# Shaping a minibinder for DNA protection during starvation protein

The target is DNA protection during starvation protein.

Target sequence: MQKTNIDVKGILNKLVANHGVLYTKLHQHHWYVQGASFYTLHEKFEELFGSVDSNNDVIAERLIAIGGQPFSTLSEYLEHASIEEKPYTKKVSAEDMVASVVHDYRILRDELVEGIELTGEAGDDCTQDMLIGYKTEIDKNIWMLQAFLGQSPLEGE

Starting binder: QTAKEEDDFLLRLLRRQLARIDASLRKLRRRKREDGSKATDRRIAELERRRAFVLRQIARIRARQ

This is the structural model for those sequences.
């Protein structure tokens, strides 16, 4: 019981860190994307970093509400996130940027699955409901981005 | 004590993630042998990078214990 409450706080804070890094990566893609799909992707990446920002605020505030302390600095995000970032030192194709976002969303999806399991074990219905809703949104984003790549939503699963 | 409990959680999380990555890699490597594609190659490379990252994180946590 107490260990599972610590585990719920831990997974929420892991999600906070990943959202912090992903927010920056989506800005990077938004600024650097080039090619025939520029207008579509420039707008799509902005839509996505807006939703990442909004979702992270909800996750961080739920963490506070259950007695946790969200990571709140760039150094904490980088230390704890599983989503990796690096500067563009070479041209990156629009296709590679979208594939990178799919990969990062699958990292989030896997951690949401962990969180749904952990909150169920803890009996934390409210946190679980929030995570289930976010997983539904992430799954939709993976489908749409995979469609851009000409792939079925579960290709590579 | 709380730092130790957090590290113990992270190790459990990372070990579960490693196991799922390895299961996915086994499935994708079978698929590559049967019907190789550029999309399958990309996914394998992504999971290999994530696997390497997870192993580095496990080692980092163990080194501070």
């Amino acid at each position: 019981m107490q260990k599972t409450n610590i585990d719920v706080k831990g997974i929420l804070n892991k999600l906070v860190a990943n959202h912090g890094v992903l927010y920056t990566k989506l800005h990077q893609h938004h600024w650097y994307v080039q090619g025939a799909s520029f207008y579509t992707l420039h707008e799509k990446f902005e839509e996505l970093f807006g939703s990442v920002d909004s979702n992270n605020d909800v996750i961080a505030e739920r963490l506070i509400a259950i007695g946790g302390q969200p990571f709140s600095t760039l150094s904490e995000y980088l230390e704890h996130a599983s989503i990796e970032e690096k500067p563009y030192t070479k041209k990156v194709s629009a296709e590679d940027m979208v594939a990178s976002v799919v990969h990062d969303y699958r990292i989030l999806r896997d951690e949401l699955v962990e969180g749904i399991e952990l909150t169920g074990e803890a009996g934390d219905d409210c946190t679980q409901d929030m995570l289930i809703g976010y997983k539904t949104e992430i799954d939709k984003n993976i489908w749409m981005l995979q469609a851009f790549l000409g792939q079925s939503p579960l290709e590579g699963e | 004590q709380t730092a130790k409990e957090e590290d113990d959680f992270l190790l459990r999380l990372l070990r579960r993630q490693l196991a799922r990555i390895d299961a996915s890699l086994r499935k994708l490597r079978r698929r590559k042998r049967e019907d190789g594609s550029k999309a399958t190659d990309r996914r394998i490379a992504e999971l290999e990078r994530r696997r390497a990252f997870v192993l580095r994180q496990i080692a980092r946590i163990r080194a501070r214990q």

None of these binders has been made or tested, so every structure and outcome is a computed prediction.

## Step 1

Q: Binder K27 rests against target E157 and hydrogen-bonds to its backbone. What does K to G at position 27 do?

A: The swap is predicted to diminish binding. The binder can no longer be placed reliably, perhaps because glycine both removes the contact and loosens the first helix.

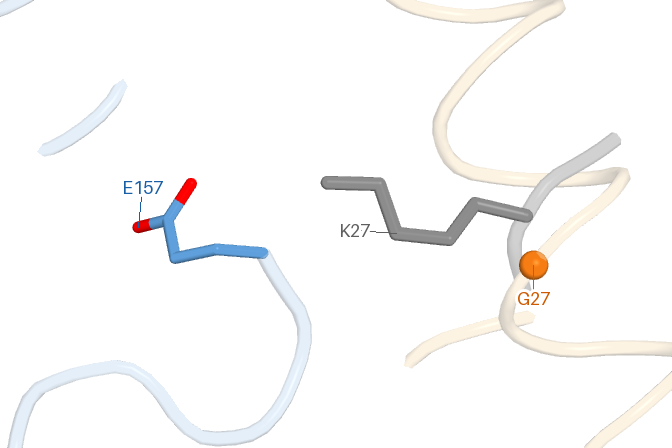
K to G at position 27 beside target E157, with the old side chain gray, the new orange and target residues blue. Throughout, dashed lines are the polar contacts of just the one model drawn; only those that persist from model to model count as bonds in the text.

## Step 2

Q: Binder R12 forms a salt bridge with target D7 but lies near the target's positive K3. How does R to I at position 12 fare?

A: It is expected to hurt badly, and the binder's placement becomes uncertain. The bridge probably outweighs any repulsion from K3.

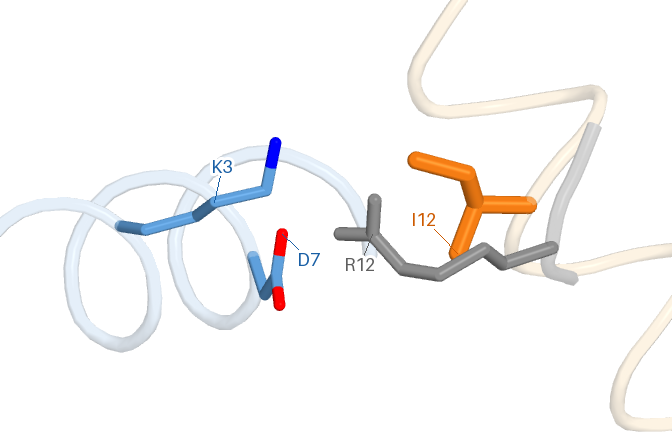
R to I at position 12, near target K3 and D7.

## Step 3

Q: Binder F9 nestles against target D7, G10, I11 and L118. What follows from F to I at position 9?

A: The modelled interaction gets much weaker, with no dependable binding arrangement. Isoleucine is hydrophobic too, but probably cannot reproduce the ring's broad fit.

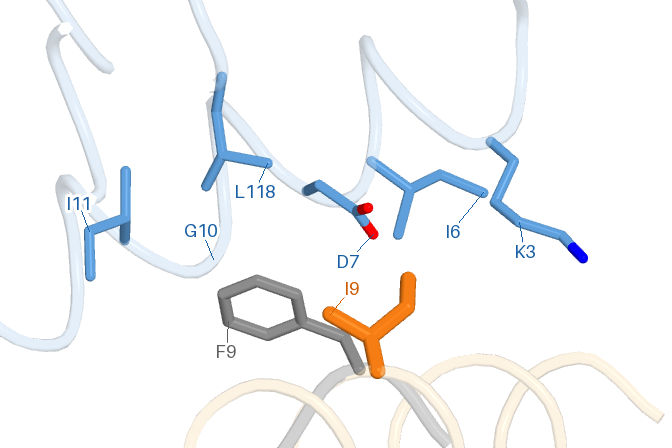
F to I at position 9, overlaid on the earlier pose, with target D7, G10, I11 and L118.

## Step 4

Q: Binder R31, late in the first helix, only grazes target E155 and G156. What about R to A at position 31?

A: This is expected to hurt. No clear docking position emerges, suggesting that attraction to the target's acidic tail matters even with little direct contact.

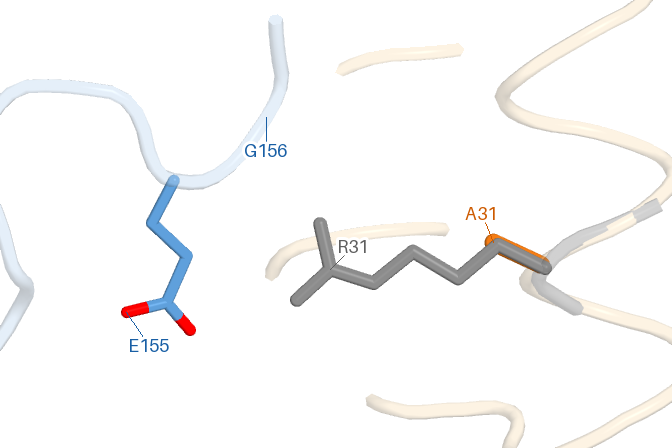
R to A at position 31, near target E155 and G156.

## Step 5

Q: On the second helix, binder R49 brushes target E84. What does R to S at position 49 bring?

A: It is predicted to boost binding and is carried forward. Serine also just brushes E84, while binder F53 loses contact with target A81. These contacts do not explain the gain.

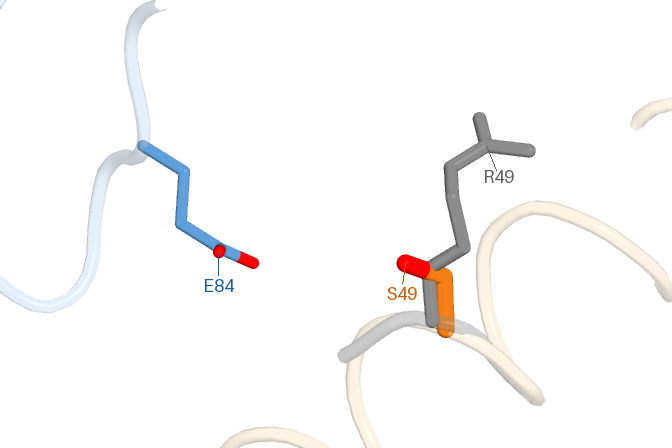
R to S at position 49, beside target E84.

## Step 6

Q: Binder F53 lies against target loop residues S82 and E84. How does F to H at position 53 compare?

A: The modelled interaction gets stronger, and H53 joins the best design so far. It keeps the packing and hydrogen-bonds to the backbone of target A81, although binder R31 loses a salt bridge to target E155. A polar ring seems to suit this loop's exposed backbone.

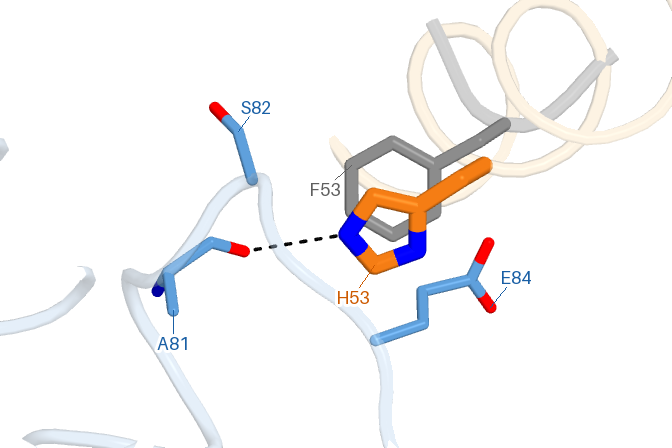
F to H at position 53, with target A81, S82 and E84.

## Step 7

Q: Binder L28 leans on G156 in the target's tail. What comes of L to Y at position 28?

A: Predicted binding is about the same, so leucine stays. Tyrosine keeps the packing and hydrogen-bonds to the backbone of target G156 and E157, with further polar contacts appearing elsewhere. Bonds to a probably mobile tail may earn little.

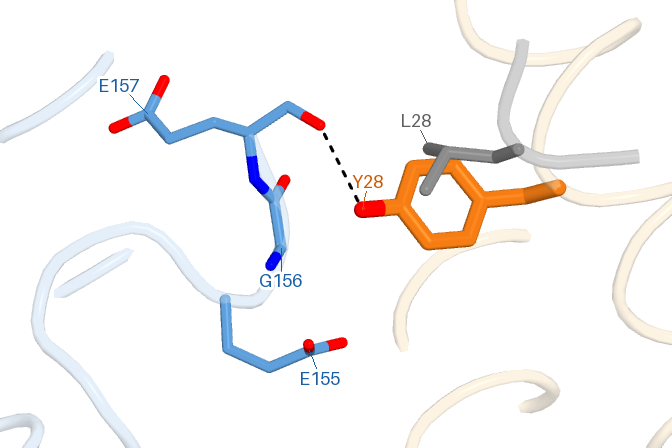
L to Y at position 28, with target E155, G156 and E157.

## Step 8

Q: Binder A39 hardly reaches target Q151. What happens with A to M at position 39?

A: The modelled interaction is essentially unchanged, and alanine stays. Methionine engages Q151 no further, and binder L28 slips off target G156. The extra length apparently finds nothing to grip.

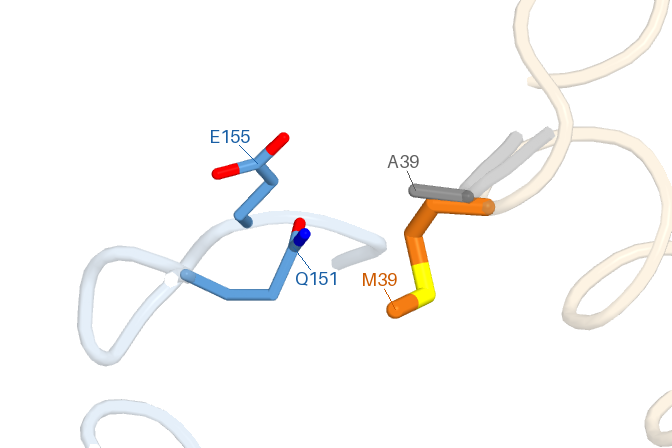
A to M at position 39, near target Q151 and E155.

## Step 9

Q: Binder F9 still covers target D7, G10, I11 and L118. What does F to N at position 9 do?

A: It is predicted to diminish binding. Asparagine touches target I6 instead, and nearby contacts shift, with binder L13 leaving target K14 and E114 for G10. The ring likely helps seat the first helix.

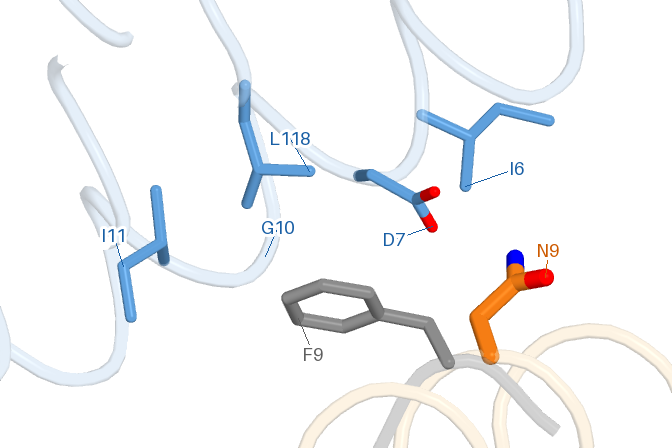
F to N at position 9, with target I6, D7, G10, I11 and L118.

## Step 10

Q: Binder H53 bonds to the backbone of target A81 and rests on S82 and E84. How does H to K at position 53 fare?

A: The modelled interaction gets weaker. Lysine keeps those contacts and adds a bond to target I83's backbone, while binder L28 loses target G156. A compact ring may cost less to hold still than a flexible chain.

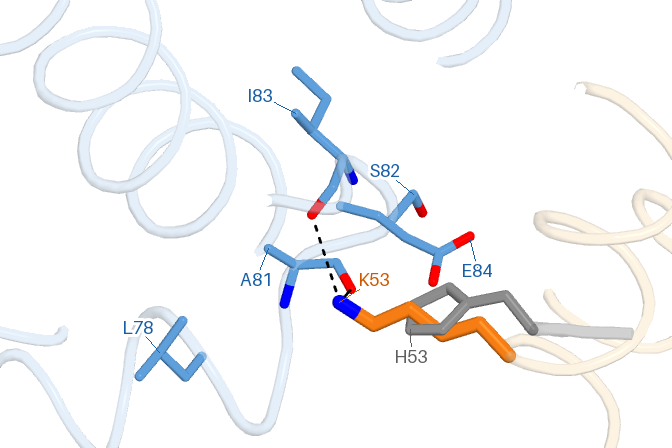
H to K at position 53, with target A81, S82, I83 and E84.

## Step 11

Q: Binder R20 makes a salt bridge with target E114. What about R to Q at position 20?

A: Expected binding holds about level, and arginine stays. Glutamine only skims E114, but the bridge may be dispensable because binder R16 also pairs with that residue.

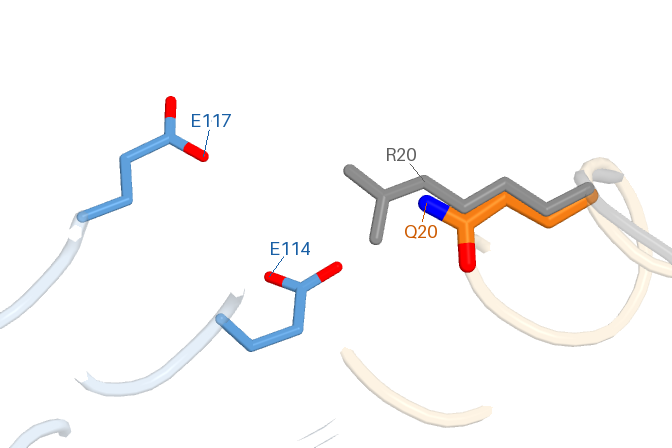
R to Q at position 20, near target E114 and E117.

## Step 12

Q: Binder Q57 lightly touches target K14, E79, H80 and A81. What follows from Q to M at position 57?

A: The swap is expected to hurt. Methionine packs against target H80, and binder R50 gains contacts with target H103 and D110. Even so, this polar edge may prefer an amide that can hydrogen-bond.

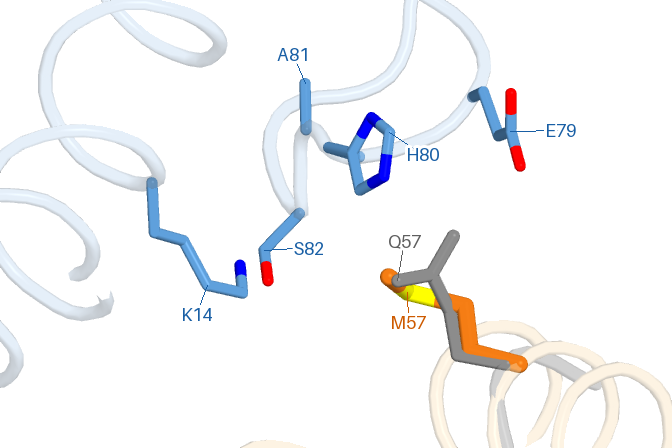
Q to M at position 57, with target K14, E79, H80 and A81.

## Step 13

Q: Binder R12 still pairs with target D7, close to K3. What does R to Y at position 12 bring?

A: It is predicted to diminish binding sharply. Tyrosine finds no lasting contact, and binder E5 loses target I6. As with isoleucine, the missing salt bridge is the likely cause.

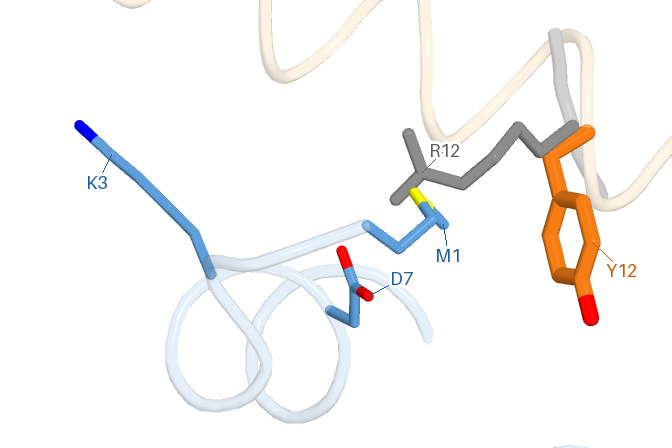
R to Y at position 12, near target M1, K3 and D7.

## Step 14

Q: Binder R50 lies on target I107 and forms a salt bridge with target E111. How does R to Y at position 50 compare?

A: This is expected to help, and Y50 enters the best design so far. Tyrosine gives up the bridge and spans target H103 and I107, a surface that probably suits a flat ring. Elsewhere, binder R31, S49 and Q57 gain polar contacts with target E155, E84 and H80, respectively.

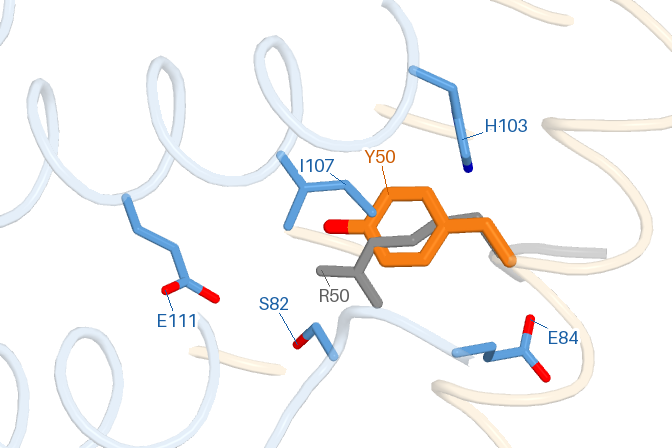
R to Y at position 50, with target H103, I107 and E111.

## Step 15

Q: Binder R56 forms a salt bridge with target E84. What comes of R to K at position 56?

A: Predicted binding scarcely moves, so arginine stays. Lysine makes no persistent contact, suggesting that this bridge adds little while binder S49 and H53 also engage E84.

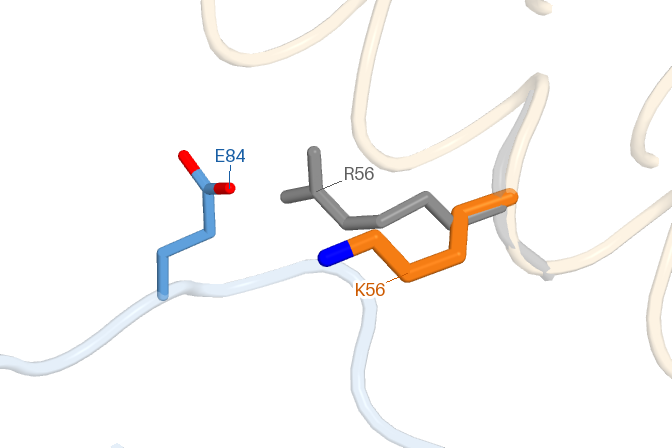
R to K at position 56, beside target E84.

## Step 16

Q: Binder E46 sits against target H103. What happens with E to L at position 46?

A: The modelled interaction gets far weaker. Leucine touches target A99 and H103, but binder L13 and R20 lose target E114, and binder R31 loses target E155. The new packing may pull the first helix out of position.

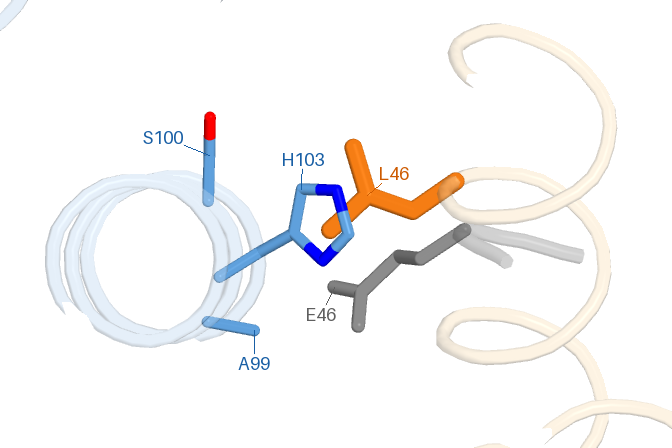
E to L at position 46, with target A99, S100 and H103.

## Step 17

Q: Binder Q17 hydrogen-bonds to target E111. What does Q to R at position 17 do?

A: It is predicted to diminish binding. Arginine lies against target D110 without a salt bridge, the E111 bond disappears, and binder R16 loses its packing against target E114. The longer chain probably fits poorly despite the acidic surroundings.

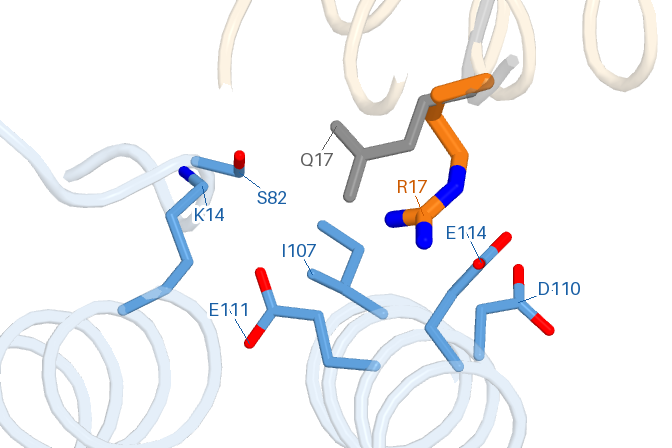
Q to R at position 17, with target D110, E111 and E114.

## What the target wants

The best design overall carries R to S at position 49, R to Y at position 50 and F to H at position 53. Its modelled interaction is far stronger than the starting binder's, and its interface is predicted with confidence.

Final binder: QTAKEEDDFLLRLLRRQLARIDASLRKLRRRKREDGSKATDRRIAELESYRAHVLRQIARIRARQ

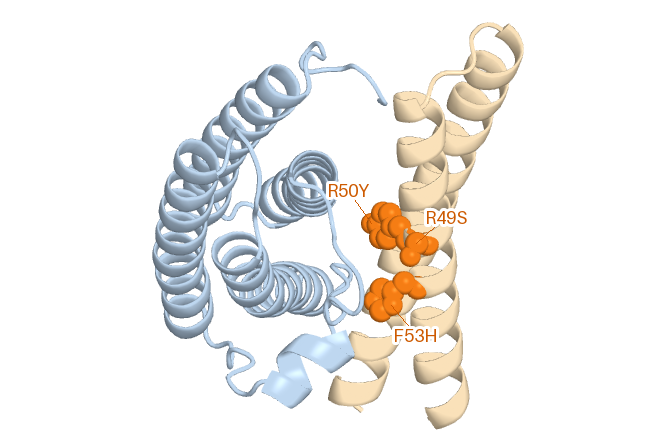
The final complex, with the target pale blue, the binder pale orange and the swapped side chains as orange spheres.

On the binder's first helix, the predictions favor phenylalanine at 9 against target I11 and L118, arginine at 12 facing target D7, and glutamine at 17 bonding to target E111. They also favor keeping the binder's positive K27 and R31 beside the target's acidic tail.

On the second helix, they favor glutamate at 46 by target H103, a small serine at 49, tyrosine at 50 across target H103 and I107, and polar histidine and glutamine at 53 and 57 along the target backbone around A81.

The swaps most worth avoiding, by these predictions, put isoleucine at 9, uncharged isoleucine or tyrosine at 12, or leucine at 46. Binder positions 20, 28, 39 and 56 tolerate the swaps tried. Extra contacts alone are a poor guide to predicted binding, so each side chain is best judged by whether both helices stay seated.